# Mutating a nanobody against Ignicoccus SufC

The target was the FeS assembly ATPase SufC from Ignicoccus: MRELQGLEVVDLWVSVGNKTILKGVNLKLPRGEFHALVGPNGAGKSTLAMTLAGYPGYKVVKGDILLDGESIKDLPPEERAKKGLAVLLQHPPELEGIRVAELLERLKGLYGCKDSVEDLLRRVGLPSDMAFRYVNVGFSGGERKRFDLARVIAMRPKIVVMDEPDSGVDVESIKRIADGIKWLLSQNAGVLVITHYRNILKYVKPHLVHVMIDGRIVKSGGPEILEVIEEKGFAGVVA

The starting nanobody, numbered sequentially along its chain, was: QVQLQESGGGLVQPGGSLRLSCAASGTIISINFMGWYRQAPGKERELVASIDSEGSTRYAESVEGRFTISRDNVKNTLYLQMNSLKPEDTAMYYCRDFNTNSWGQGTQVTVSS

Here is the predicted structure of the unmutated complex.
């Protein structure tokens, strides 16, 4: 059987503490495709992102996570990144004591990225002089999200998962993040955006939309699903 | 919704030139992040050139210096000027709009003596 080139989530059940949050999630994200995951608050969307990232406290009780057909569910976050999976969390941790250029140059070296630091910053709409600033110093929320995307681009990922990249940021930042998604797609990366507000989907249309309710994907289809949700809410999708 | 139609392909001798066009049409048209791909028989579709929303261009190494991507936002048309064509450039060429992830039908380029 031919293996999927991309990310595959197979009958995934995930517990946090003693509570089961994901309840048999199935999702296929081929490289080169852009998918959106939407759903009400509490549906399990962030739990999926954290589980894909490999963070402690998210126990895979059943199922698997495959990258290019190889299971990664037991790998720590650093090893998943080396295999080509990058996850941008909604609230990225702040780094201290490192300059932007130093961090980006280190990432470029580790992952074989040929783009200059200036190119990486430009790709997410950040000024080139930010290269000389320390990470965490004077960044707005939108700048932090755009910088986190520049870090991910430097890693040359096969698959990128973005948790709420359009939350709490201005419209210009959303447009710049969408441009970063288009860049990643041009490099044949697969992109999954998890979004509650769906604002970023105005600027780059997904190939597929997946709707998550109560720990399950209940519908997958083309971007026309977004119009149904806008008119009738999530209940309209499952009816 | 964007509809894309390629044209300008054909048979050409090695060393020759062709100019491909990709006309965009539809209800709301904005061609600001676009690319050209090609697919040779038995091979995967590969990105040849792209132009982003700010007009910055990027090329595959195999075509750099020989191909030029450009666009005309008044005519809603994307172009690929192909110079110094080689037999290895023989492929079906497709344009893609990254805003809507739409593809054209393709235009054949054949380079042979």
């Amino acid at each position: 059987m031919r293996e999927l080139q991309g990310l595959e989530v197979v009958d995934l059940w995930v517990s946090v503490g003693n509570k089961t949050i994901l309840k048999g999630v199935n999702l296929k994200l081929p490289r080169g495709e852009f998918h959106a995951l939407v759903g009400p608050n509490g549906a399990g969307k962030s739990t999926l992102a954290m589980t894909l990232a490999g963070y402690p406290g998210y126990k895979v009780v059943k199922g698997d996570i495959l990258l290019d057909g190889e299971s990664i569910k037991d790998l720590p976050p650093e090893e998943r990144a080396k295999k080509g999976l990058a996850v941008l969390l909604q609230h990225p941790p702040e780094l201290e004591g490192i300059r932007v250029a130093e961090l980006l140059e280190r990432l470029k070296g580790l992952y074989g990225c040929k783009d200059s630091v200036e190119d990486l910053l430009r790709r997410v709409g950040l000024p080139s002089d930010m290269a000389f600033r320390y990470v965490n110093v004077g960044f707005s929320g939108g700048e932090r999200k755009r910088f986190d995307l520049a870090r991910v681009i430097a890693m040359r990922p096969k698959i990128v998962v973005m948790d709420e990249p359009d939350s709490g940021v201005d419209v210009e930042s959303i447009k710049r993040i969408a441009d970063g998604i288009k860049w990643l797609l041009s490099q044949n990366a697969g992109v999954l955006v998890i979004t509650h507000y769906r604002n970023i989907l105005k600027y780059v249309k997904p190939h597929l939309v997946h709707v998550m309710i109560d720990g399950r994907i209940v519908k997958s289809g083309g971007p026309e699903i977004l119009e149904v949700i806008e008119e009738k809410g999530f209940a309209g999708v499952v009816a | 919704q964007v509809q894309l139609q390629e044209s300008g392909g054909g048979l050409v001798q090695p060393g020759g030139s062709l100019r491909l066009s990709c006309a965009a049409s539809g209800t709301i048209i904005s061609i600001n992040f676009m690319g050209w791909y090609r697919q040779a028989p038995g091979k995967e579709r590969e990105l040849v050139a792209s132009i982003d929303s700010e007009g910055s261009t990027r090329y595959a190494e195999s075509v750099e210096g020989r191909f030029t991507i450009s666009r005309d936002n008044v005519k809603n048309t994307l172009y690929l000027q192909m110079n110094s064509l080689k037999p290895e450039d023989t492929a079906m060429y497709y344009c893609r709009d990254f805003n809507t992830n739409s593809w054209g039908q393709g235009t054949q380029v054949t380079v042979s003596s």

All structures and binding changes described here were computed predictions, not measurements.

## Isoleucine 29 to valine

With isoleucine 29 changed to valine, predicted binding seemed level with that of the starting design, which remained the reference. Neither side chain at this CDR1 position made a lasting contact with the target.

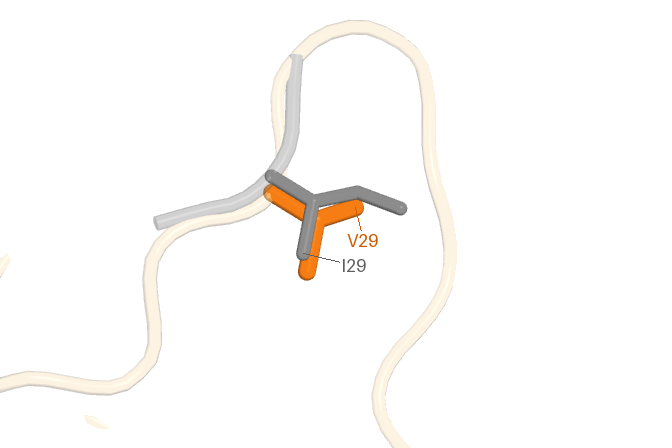
Isoleucine 29 (gray) to valine (orange), with no target residue (blue in other close-ups) near enough to draw. In every panel, a dashed line is a polar contact in that particular model; the description keeps to bonds found in a majority of the models.

## Arginine 58 to asparagine

Mutating arginine 58 to asparagine gave a far stronger predicted binder, which became the reference. In CDR2, Arg58 had packed against the target's Trp183 and formed a salt bridge with its Asp115, but had also sat near its positively charged Arg123. Asn58 kept only the tryptophan contact. A compact, neutral amide probably relieved enough repulsion to outweigh the lost salt bridge.

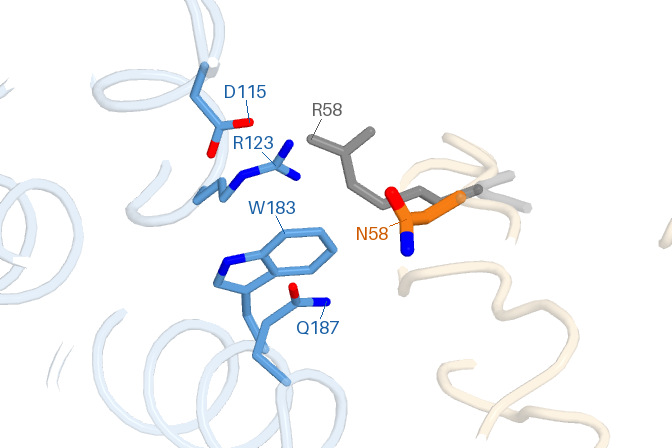
Arginine 58 to asparagine, with target Asp115, Arg123, Trp183 and Gln187.

## Aspartate 52 to glycine

Changing aspartate 52 to glycine pointed to a large loss of predicted affinity. This CDR2 carboxylate had paired with the target's Arg122, and without it the nanobody could not be placed reliably. Losing the salt bridge was a plausible cause, although glycine may also have loosened the loop.

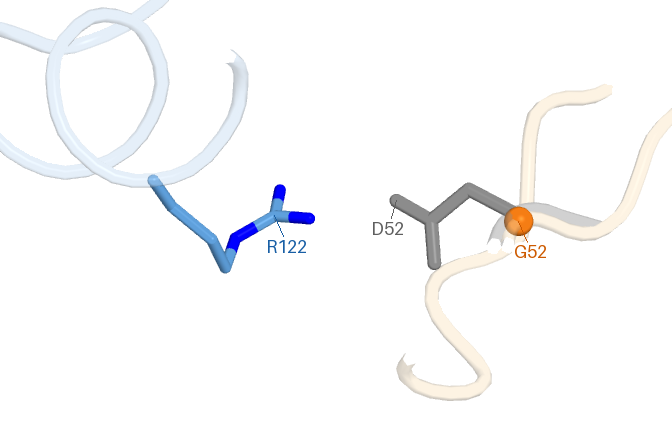
Aspartate 52 to glycine, overlaid on the reference pose beside target Arg122.

## Asparagine 58 to methionine

The mutation of asparagine 58 to methionine greatly weakened modelled binding. Asn58 had rested against the target's Trp183, whereas the methionine design yielded no convincing complex. Being uncharged was apparently not enough here, and the longer, nonpolar side chain may have fitted poorly.

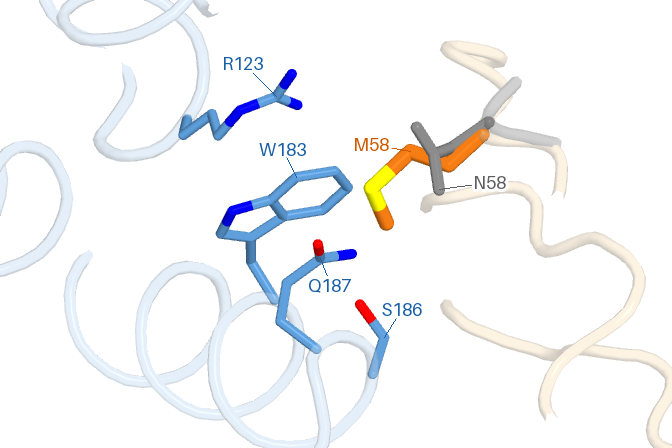
Asparagine 58 to methionine, overlaid on the reference pose with target Arg123, Trp183, Ser186 and Gln187.

## Arginine 96 to proline

The predicted effect of changing arginine 96 to proline was strongly unfavorable. In CDR3, Arg96 had only grazed the target's Gly32, Leu185 and His207, and such light contacts hardly explained why the mutant had no dependable pose. Proline restricts the backbone and lacks an amide hydrogen, so it may have distorted the base of the loop.

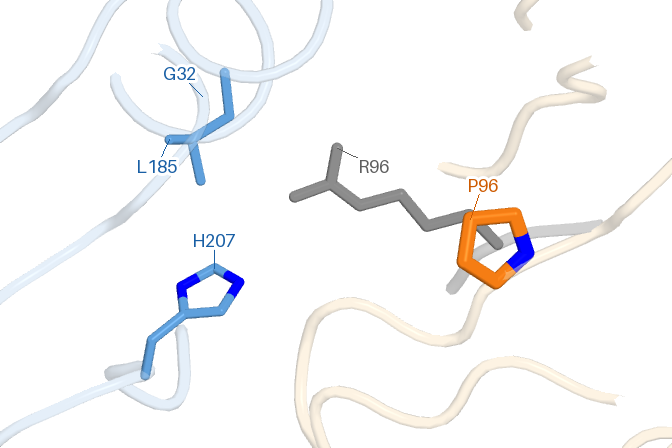
Arginine 96 to proline, overlaid on the reference pose with target Gly32, Leu185 and His207.

## Asparagine 58 to aspartate

With asparagine 58 mutated to aspartate, the nanobody was expected to bind far worse than the reference. Where Asn58 had packed against the target's Trp183, the whole placement now became uncertain. The two side chains are nearly the same shape, which implicated the new charge or the loss of the amide's hydrogen bond donor.

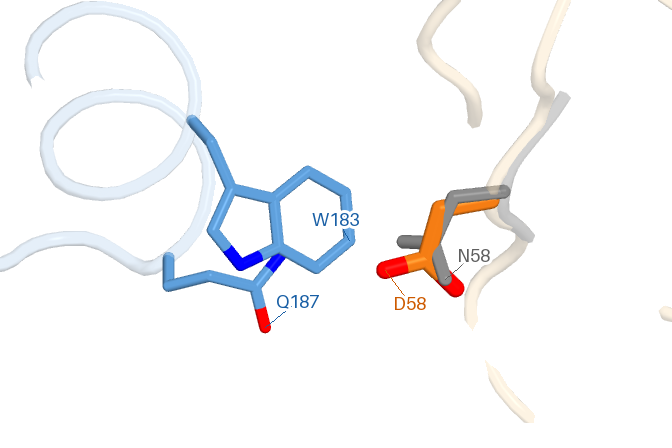
Asparagine 58 to aspartate, overlaid on the reference pose with target Trp183 and Gln187.

## Isoleucine 31 to threonine

Predicted binding strength rose when isoleucine 31 was changed to threonine, and Thr31 joined Asn58 in the reference. Neither residue at this CDR1 position touched the target consistently, but contacts shifted elsewhere. The binder's Phe33 gained packing against target Ser186, and its Asn99 against target Lys182. Its Asn101 traded a hydrogen bond to the backbone of target Lys205 for one to His207. The benefit therefore looked indirect, perhaps a change in how the loops settled.

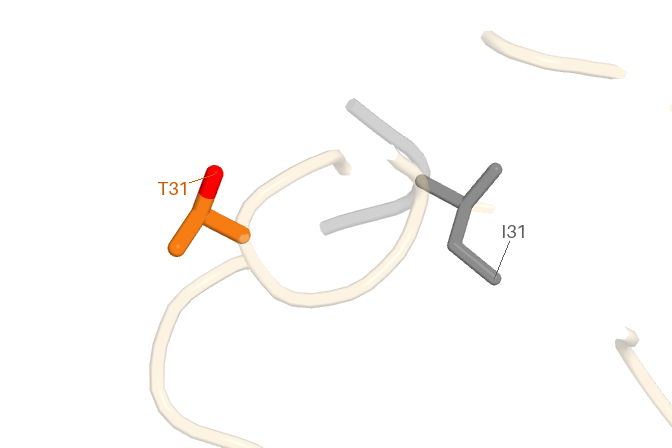
Isoleucine 31 to threonine, with the earlier binder overlaid on the new pose and no target residue near enough to draw.

## Serine 53 to aspartate

Changing serine 53 to aspartate made a far weaker predicted binder. In the reference, Ser53 of CDR2 lay in only light contact with the target's Asp179. Asp53 gained a salt bridge to target Lys182 but brought its negative charge close to Asp179, and that repulsion probably cost more than the new pairing returned.

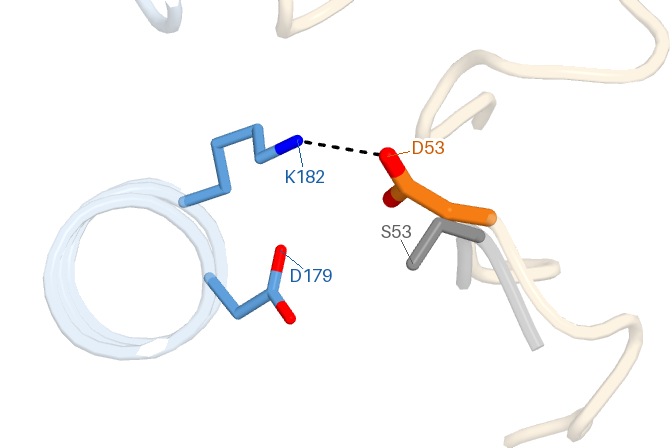
Serine 53 to aspartate, with target Asp179 and Lys182.

## Serine 56 to glutamate

The mutation of serine 56 to glutamate suggested little change in computed affinity, and the reference stood. Ser56, in CDR2, had just brushed the target's Arg122. Glu56 packed against that arginine but formed no salt bridge, so the extra contact may merely have offset the cost of partly burying a charge.

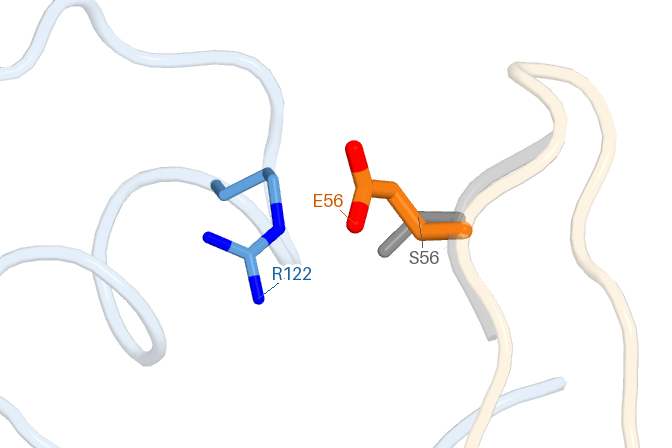
Serine 56 to glutamate, beside target Arg122.

## Phenylalanine 98 to histidine

Mutating phenylalanine 98 to histidine sharply weakened predicted binding. Phe98 of CDR3 had lain across Lys182, Leu185 and Ser186 on a target helix, and the histidine design found no well-defined pose. A smaller, more polar ring presumably made a poor partner for the leucine and the aliphatic stem of the lysine.

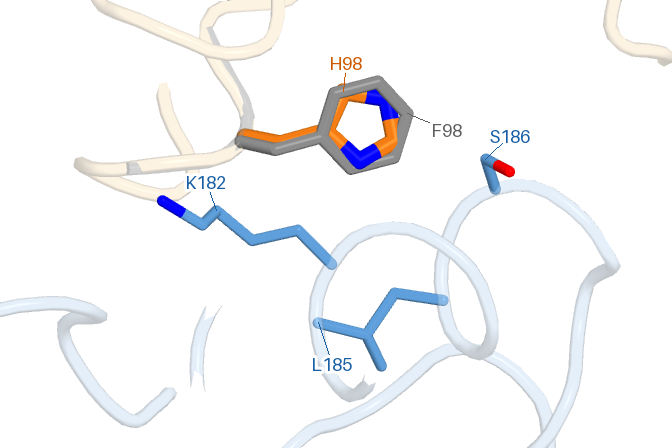
Phenylalanine 98 to histidine, overlaid on the reference pose with target Lys182, Leu185 and Ser186.

## Isoleucine 29 to valine and serine 56 to methionine

Together, isoleucine 29 to valine and serine 56 to methionine had a favorable effect on modelled binding, and both entered the reference. Position 29 still made no stable contact. Where Ser56 had skimmed target Arg122, Met56 packed against Asp119, Arg122 and Arg123, as a flexible, nonpolar chain can along the carbon portions of charged residues. Methionine seemed the likelier contributor, since Val29 had been neutral earlier, but it was not tested alone.

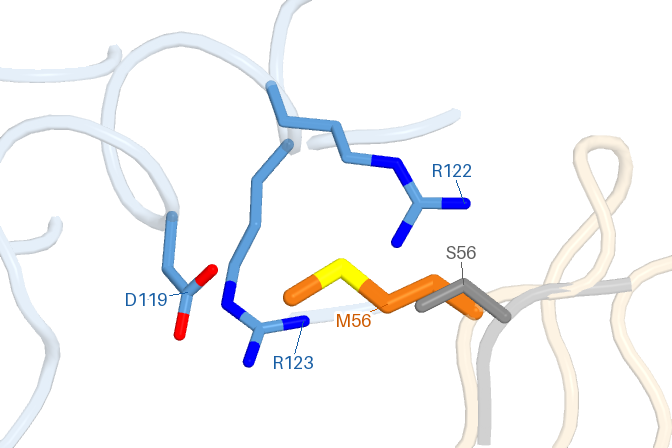
Serine 56 to methionine, with target Asp119, Arg122 and Arg123.

## Serine 50 to glycine

Carrying the mutation of serine 50 to glycine, the nanobody was predicted to bind worse than the reference. Ser50, in CDR2, had made marginal contact with target Trp183, which glycine did not maintain. The binder's Ser53 also lost the hydrogen bond it made to target Asp179 in this reference, while its Glu61 gained a salt bridge to target Lys114. A more flexible backbone may have let CDR2 shift.

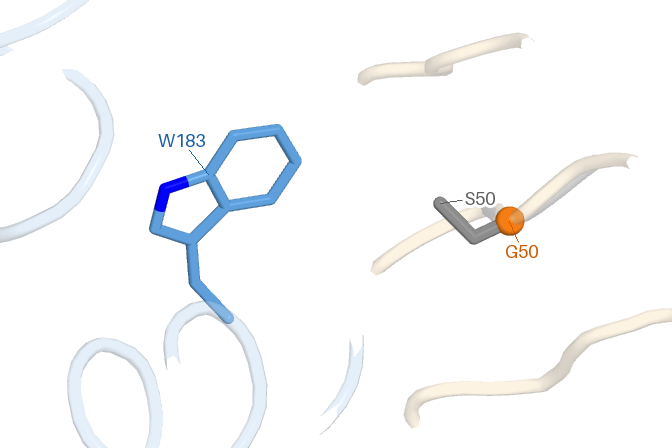
Serine 50 to glycine, beside target Trp183.

## Phenylalanine 33 to tyrosine

Computed binding strength fell below the reference when phenylalanine 33 was changed to tyrosine. In CDR1, Phe33 had packed against the target's Lys182, Trp183 and Ser186. Tyr33 kept the first two contacts but lost the third, and the binder's Met56 lost its packing against target Arg123. Accommodating the hydroxyl may have nudged the nanobody out of its close fit.

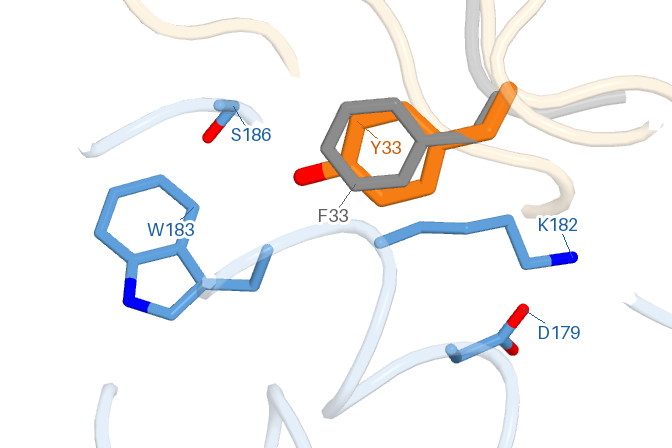
Phenylalanine 33 to tyrosine, with target Asp179, Lys182, Trp183 and Ser186.

## Phenylalanine 33 to asparagine

Mutating phenylalanine 33 to asparagine produced a far weaker binder in the prediction. Without the ring that had covered target Lys182, Trp183 and Ser186, no trustworthy pose emerged. Taken with the tyrosine result, this suggested that the site needed a broad, nonpolar surface.

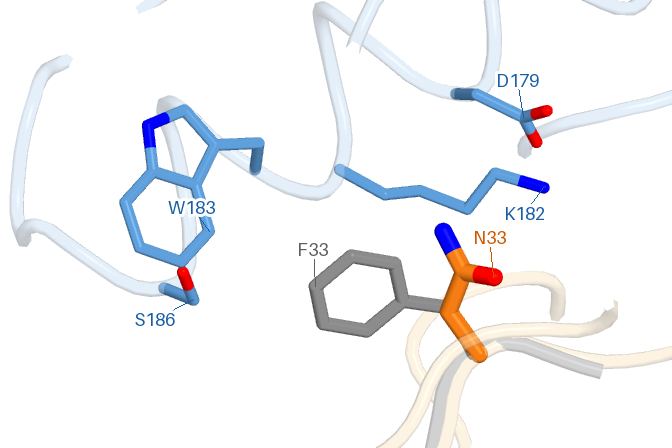
Phenylalanine 33 to asparagine, overlaid on the reference pose with target Asp179, Lys182, Trp183 and Ser186.

## Methionine 56 to asparagine

Changing methionine 56 to asparagine signalled a large drop in predicted affinity. Met56 had spanned target Asp119, Arg122 and Arg123, but Asn56 reached only Arg122, and the binder's Ser53 lost its hydrogen bond to target Asp179. Because Val29 was still present, the result supported a role for methionine's length and nonpolar character.

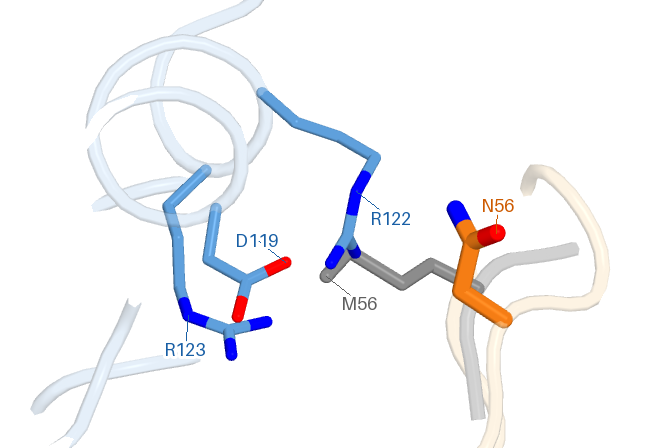
Methionine 56 to asparagine, with target Asp119, Arg122 and Arg123.

## The final design

The best design combined isoleucine 29 to valine, isoleucine 31 to threonine, serine 56 to methionine and arginine 58 to asparagine. It was predicted to bind far better than the starting nanobody, with a confidently modelled interface.

Its sequence was: QVQLQESGGGLVQPGGSLRLSCAASGTIVSTNFMGWYRQAPGKERELVASIDSEGMTNYAESVEGRFTISRDNVKNTLYLQMNSLKPEDTAMYYCRDFNTNSWGQGTQVTVSS

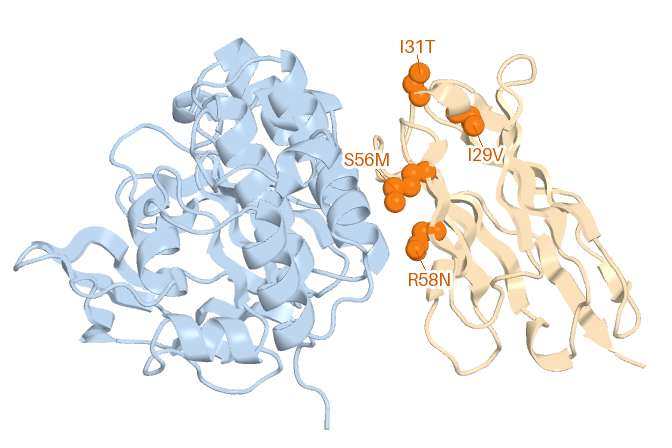
The final complex, with the target in pale blue, the nanobody in pale orange and the mutated side chains as orange spheres.

## What the predictions favored

The predictions favored nonpolar rings against the target helix bearing Lys182, Trp183, Leu185 and Ser186. The binder's Phe33 and Phe98 supplied them, with framework Leu47 also touching Ser186. They preferred a small, neutral amide at binder position 58 beside target Trp183, and a long, nonpolar chain at 56 across target Asp119, Arg122 and Arg123. Threonine at binder position 31 appeared to help indirectly.

Polar contacts completed the interface, linking binder Ser53 to target Asp179, Glu54 to target Arg176, Asn99 to target Lys182 and the Lys205 backbone, and Asn101 to target His207. The binder's Asp52 also seemed worth keeping, although its salt bridge was not among the final contacts.

The binder changes to avoid were a charge or methionine at 58, a carboxylate at 53, more polar replacements for either phenylalanine, asparagine at 56, glycine at 50 or 52, and proline at 96. On this highly charged surface, the predictions favored snug, neutral packing over salt bridges that brought like charges together.